Minibinder replacements against a Burkholderiales thioredoxin family protein

A tryptophan on a loop, next to a cysteine and near a spread of acidic side chains, marks this site on a thioredoxin family protein from Burkholderiales. The binder is an 86-residue minibinder that faces it with helices 2 and 3.

Target sequence: MPMPAPPHPTALLVACLCAEWCSTCREYRTLFDQLAAHMAGVRFVWIDIEDDAELVDPIEVEDFPTILIASRNQAVFFGTVLPHIQTLQRLIETHQTGSGPAAPTDVEVKGLIDRLWQRTGTTP

Starting binder sequence: DRRRRRYSRYQRRILERLERIERVAERLLERARRGGGDGERAHRRYRFWLRILEMMLEEARKDGSRDLEEIVERVIEKFEERLRRQ

Here is the predicted structure of the unmutated complex.
């Protein structure tokens, strides 16, 4: 039985929305950066809801950390996660190899994804 | 100023963020007063920042920083008063 062709290479965007005054966020940032260093093919972005408020507007998170995972222009995950980096790693891996349908995407979340790709693609 | 030097670097960073939130809030209230769809969005965002301040208060309480807690409480009270004036 031939192996299925690998999925089309798709860059995943993984953004974490957090706040510097939040102790959970400060601890999570270290793990997030370590994971970013070890996962090829994934673009990691740390977003501070106050420093990056214009980027995030009008998104209103309910708790921290909040994770957005996007494939191309579609969110495949958007929500609050437990601050365990293994949970994020498994979540990313699921979407790197999956071909399931994209989650329904709010227009505001779609806008954030577009702005993040533009920022990432033009980063000096 | 010796009073400003009493705060740690972390606490000073938080105070800076509070000042930024207050400036954003003033602009949001001005937009909210104009009404319409933009006014509704501005009012919703004002309530969002109030929720953020409440989370900051919980963090200050966990840290045991009495001075920071009192400052955050006063900012929250100001936000609530301004919301009631709408």
């Amino acid at each position: 039985m031939p192996m299925p062709a690998p999925p089309h290479p798709t860059a995943l965007l993984v953004a974490c929305l957090c706040a510097e005054w939040c102790s959970t966020c400060r601890e999570y940032r270290t793990l997030f950066d370590q994971l970013a260093a070890h996962m090829a093919g994934v673009r990691f972005v740390w977003i501070d809801i106050e420093d990056d408020a214009e980027l995030v507007d009008p998104i209103e998170v309910e708790d921290f950390p909040t994770i957005l995972i996007a494939s191309r222009n579609q969110a495949v995950f958007f929500g609050t996660v437990l601050p365990h980096i293994q949970t994020l790693q498994r979540l990313i891996e699921t979407h790197q190899t999956g071909s399931g349908p994209a989650a329904p995407t709010d227009v505001e979340v779609k806008g954030l994804i577009d702005r993040l790709w533009q920022r990432t693609g033009t980063t000096p | 100023d010796r009073r400003r030097r009493r705060y740690s670097r972390y606490q000073r960073r938080i105070l800076e963020r509070l000042e930024r939130i207050e400036r954003v809030a003033e602009r949001l209230l001005e937009r909210a007063r104009r009404g319409g769809g933009d006014g509704e969005r501005a009012h919703r965002r004002y309530r969002f920042w109030l929720r953020i301040l409440e989370m900051m208060l919980e963090e200050a309480r966990k840290d045991g920083s009495r001075d920071l807690e009192e400052i955050v409480e006063r900012v929250i009270e100001k936000f609530e008063e301004r919301l009631r004036r709408q």

That tryptophan is target W21. Each variant is made from the working design, the best so far, and compared with it. Nothing here is measured: structures and binding outcomes alike are computed predictions.

1. I52N replaces a helix 3 isoleucine that rests against target W21 and I49. In the prediction, it weakens binding severely. The variant has no reliable placement on the target, so its new contacts cannot be read. A polar amide is probably a poor fit between these hydrophobic side chains. The starting binder remains the working design.

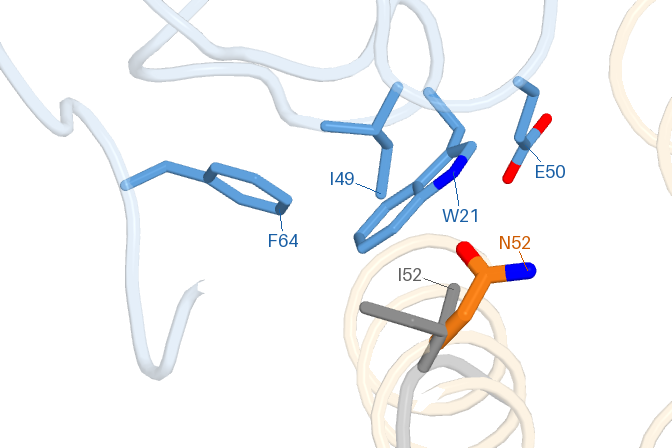
I52N overlaid on the earlier pose near target W21, I49 and F64, with the old side chain gray, the new one orange and target residues blue. Each close-up shows one of several predicted models, with close polar atoms joined by dashes; the description keeps to bonds found in a majority of the models.

2. F48W enlarges a helix 3 ring lying against target E60 and V61. The binder ends up with better predicted binding. W48 touches target I49 and E60 and hydrogen bonds to the V61 backbone. The indole offers more surface and an NH donor, either of which may explain the gain. This becomes the working design.

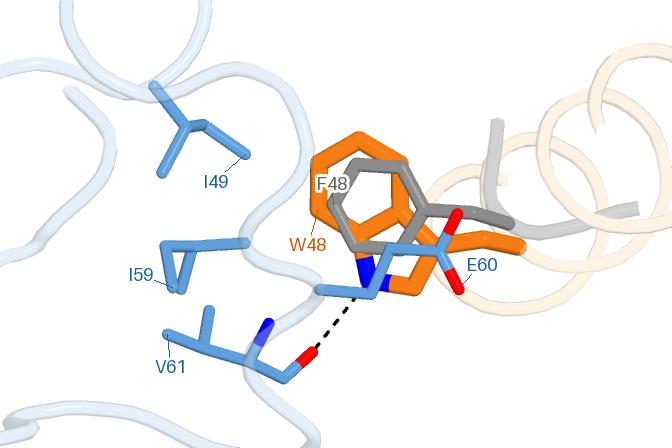
F48W beside target I49, E60 and V61.

3. R45H changes a helix 3 arginine that forms salt bridges with target D57 and E60 and hydrogen bonds to the target I59 backbone. With this replacement, predicted binding drops sharply. H45 makes only a hydrogen bond to D57. Histidine is shorter and mostly neutral, so it likely serves this acidic loop poorly. R45 stays.

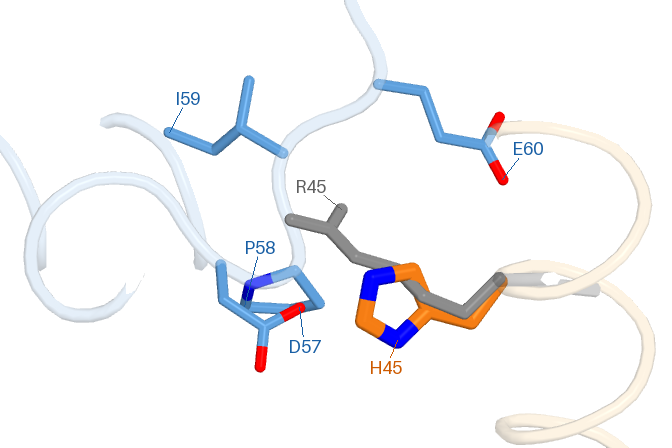
R45H beside target D57, I59 and E60.

4. Y10F and E59K come together. Binder Y10, on helix 2, touches target R26; binder E59, on helix 3, touches target W21 and C22 and hydrogen bonds to the S23 side chain and backbone. With both included, the binder is predicted to underperform the working design. F10 still meets R26, but K59 keeps only W21. Losing the S23 bonds is a plausible cause, though neither replacement is isolated. Neither is kept.

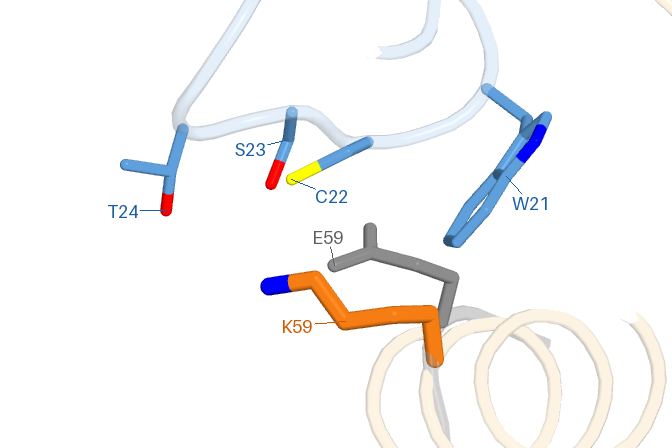
E59K beside target W21, C22 and S23.

5. W48Y and M55L alter helix 3, where W48 contacts target I49, E60 and the V61 backbone, and M55 lies against target W21 and F64. The pair is expected to weaken binding. Y48 retains the backbone bond and lies along E60, V61 and E62, but leaves I49; L55 reaches only W21. Reduced hydrophobic contact at either position could be responsible. W48 and M55 stay.

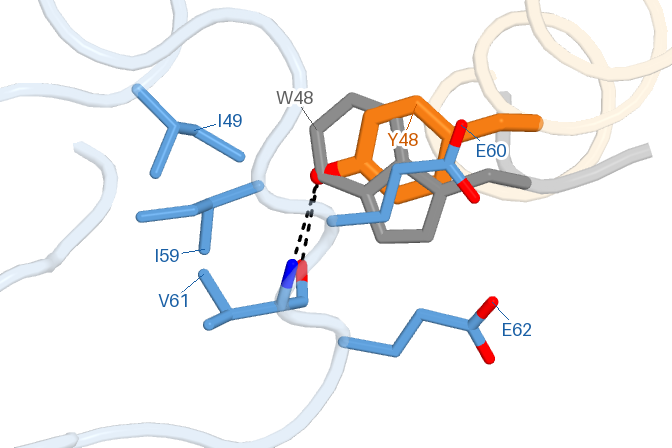
W48Y beside target I49, E60, V61 and E62.

6. R13F and R45P remove a helix 2 arginine paired with target E20 and the helix 3 arginine paired with target D57 and E60. Together they greatly weaken modelled binding. F13 rests on target E20 and W21, while P45 finds no lasting contact. Proline removes the charge and can disturb a helix, so it is the likelier cause, although the effects are not separated. Both are dropped.

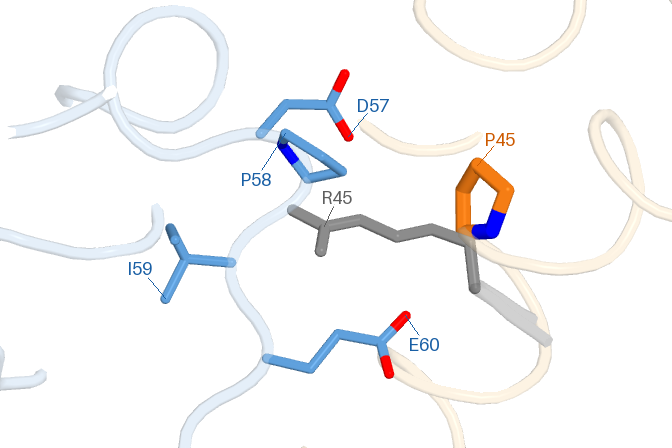
R45P beside target D57, P58 and E60.

7. Y10D and R45K replace the tyrosine touching target R26 and the arginine spanning target D57, E60 and the I59 backbone. The binder comes out binding better in the prediction. D10 forms a salt bridge with R26, and K45 keeps the bridges to D57 and E60 without the backbone bond. Adding a complementary charge while conserving another may explain the joint gain. Both enter the working design.

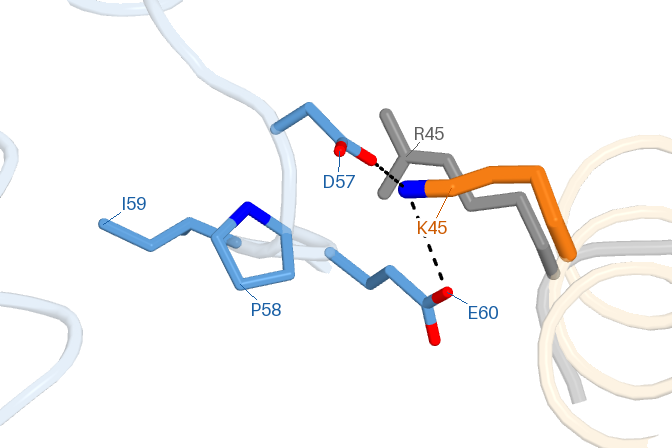
R45K beside target D57, I59 and E60.

8. I14L and R17E sit on helix 2. I14 only grazes target W21, whereas R17 lies against target E20, W21 and E50 and forms salt bridges with D48, E50 and D51. When both are made, computed binding falls steeply. L14 gains contact with W21, and E17 still touches W21 and E50, but the bridges vanish. Placing a negative charge beside E50 probably compounds that loss. Neither is kept.

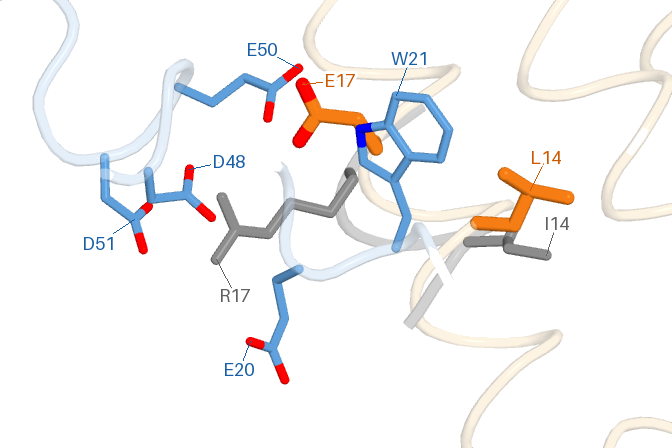
R17E and I14L beside target W21, D48, E50 and D51.

9. K45L replaces the lysine paired with target D57 and E60. As long as it is included, the binder is predicted to fall far short of the working design. L45 touches target D57 and P58, the binder shifts, and its I52 loses contact with target W21. This single replacement supports the inference that the acidic loop needs a positive partner. K45 stays.

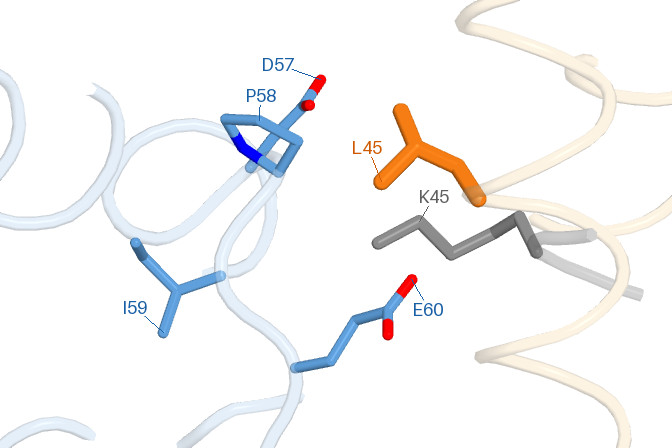
K45L beside target D57, P58 and E60.

10. R13I and W49R come together. Binder R13 pairs with target E20 but sits near the like-charged target R26; binder W49, on helix 3, touches target E50. The pair is expected to improve binding. I13 fits against target E20, W21 and R26, while R49 only brushes target A53. Binder R44 takes over the bridge to target D57 from K45. Less repulsion and added packing may help, but credit cannot be divided. Both are carried forward.

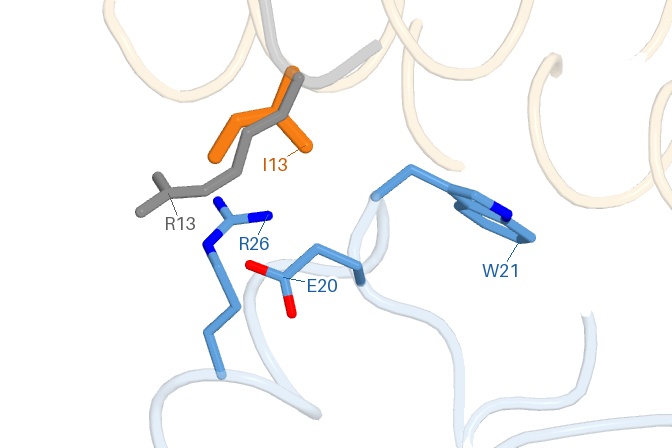
R13I beside target E20, W21 and R26.

11. I14M and R44Y replace the isoleucine grazing target W21 and the helix 3 arginine that now bridges target D57 and E60 and touches P58. They weaken predicted binding. M14 reaches W21 as binder I13 loses it, and Y44 touches and hydrogen bonds to E60. The lost charge at the acidic loop seems the likelier cost, though either replacement may contribute. The working design is unchanged.

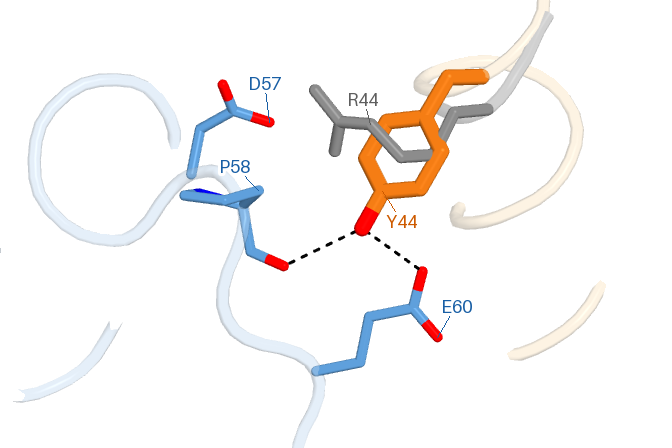
R44Y beside target D57, P58 and E60.

12. R20M and R51L remove a helix 2 salt bridge to target D51 and a helix 3 arginine that skims target E62. The binder ends up with much worse modelled binding. M20 hardly reaches D51, and L51 makes only marginal contact with target E60. The missing bridge, or less positive charge facing an acidic surface, may account for this. Both arginines stay.

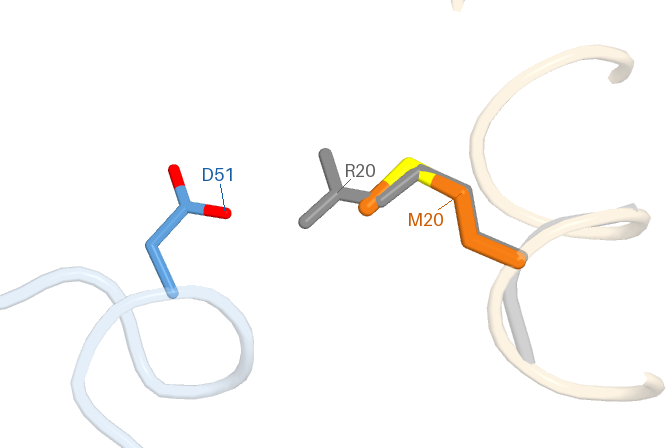
R20M beside target D51.

13. I52V and E59Y change the isoleucine against target W21 and I49 and the glutamate at target W21, C22 and S23. With these made, predicted binding goes far down. V52 keeps only I49. Y59 touches target W21, C22 and F64 and hydrogen bonds to D63, but gives up S23. The new contacts apparently cannot offset the losses, whose shares are unknown. Neither is kept.

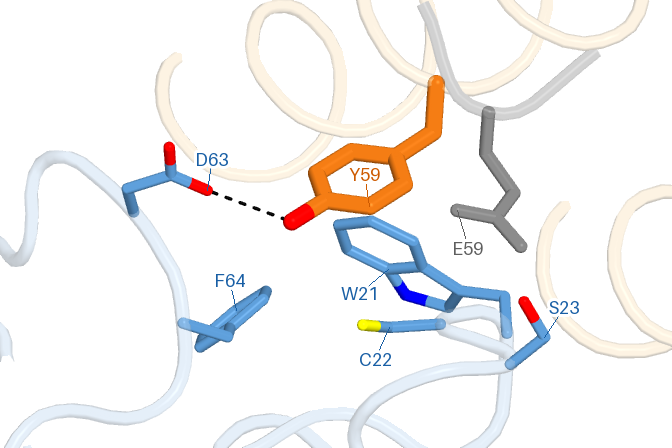
E59Y beside target W21, C22, S23, D63 and F64.

14. M55Q and E59Q replace the methionine on target W21 and F64 and the glutamate at target W21, C22 and S23. Carrying both, the binder is predicted to trail the working design. Q55 touches only W21; Q59 keeps W21 and the S23 bonds but loses C22. As in variant 5, losing F64 may matter, though so may the glutamate's charge or binder R44's lost bridge to target D57. Both are dropped.

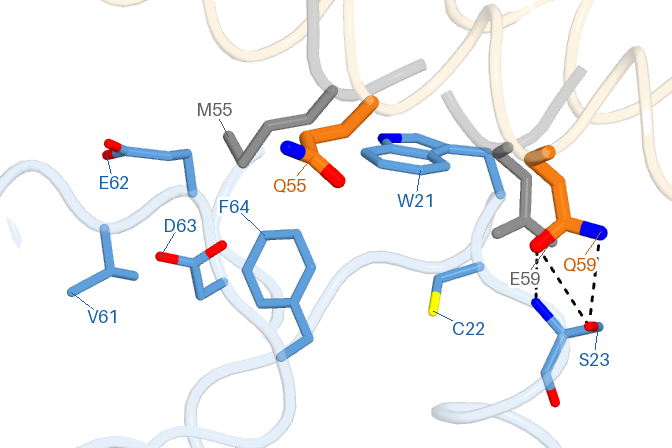
E59Q and M55Q beside target W21, C22, S23 and F64.

15. K45R restores arginine where the lysine now only grazes target D57. It is expected to leave binding about as it is. R45 forms a salt bridge with D57, and binder R51 gains one with target E60. These contacts bring no clear gain, perhaps because binder R44 already serves the same acids. The working design keeps K45.

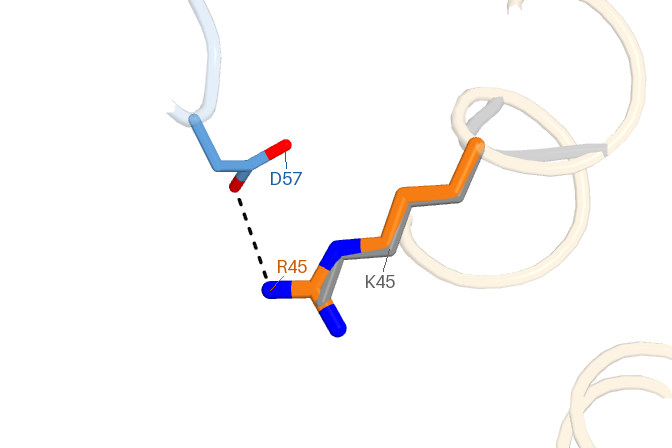
K45R beside target D57.

16. R49G and M56R alter helix 3, where R49 brushes target A53 and M56 rests on target W21. They strongly weaken computed binding. G49 has no stable contact, while R56 touches W21 and pairs with target E50. The binder shifts, and its D10 loses the bridge to target R26. Glycine may loosen the helix, or a charge beside W21 may displace the binder; this variant cannot distinguish them. Neither is kept.

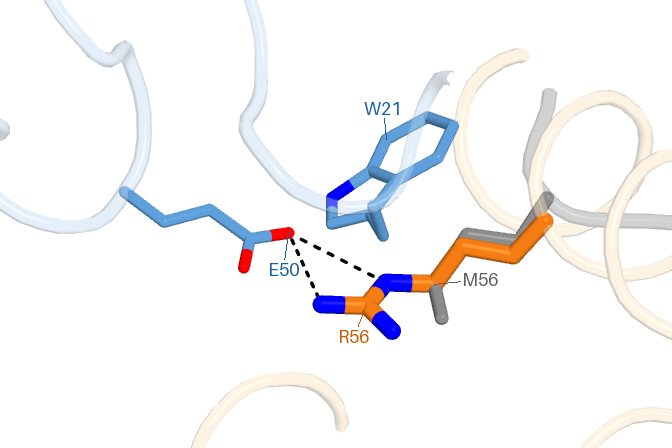
M56R beside target W21 and E50.

The best design overall is variant 10, carrying Y10D, R13I, R45K, F48W and W49R. It is predicted to bind far better than the start, and its interface is modelled with confidence.

Final binder sequence: DRRRRRYSRDQRIILERLERIERVAERLLERARRGGGDGERAHRKYRWRLRILEMMLEEARKDGSRDLEEIVERVIEKFEERLRRQ

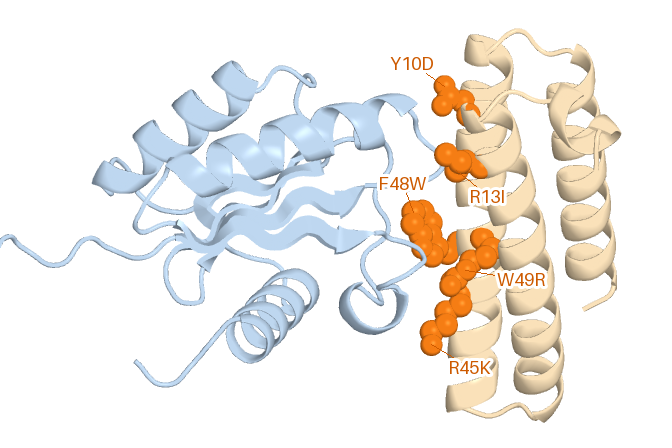
The final complex, with the target pale blue, the binder pale orange and side chains that differ from the start as orange spheres.

The predictions favor a binder that surrounds target W21 with hydrophobic side chains, here I13, I52, M55 and M56, with I52 also reaching target I49 and M55 reaching target F64. They prefer tryptophan to phenylalanine at binder position 48, beside target E60 and V61. Glutamate at binder position 59, hydrogen bonded to target S23, is also favored, although its alternatives appear only in paired replacements.

Around this core, they favor complementary charges: binder R17 and R20 facing the target's D48, E50 and D51 cluster, a long positive side chain at binder position 44 or 45 facing target D57 and E60, and binder D10 facing target R26. They argue against polar or shorter side chains at binder positions 52 and 55, an acid at 17, and removing the positive charges that engage the target's acids. Proline and glycine in helix 3 are suspect, on paired evidence only. An extra salt bridge to an acid that already has a partner need not improve predicted binding.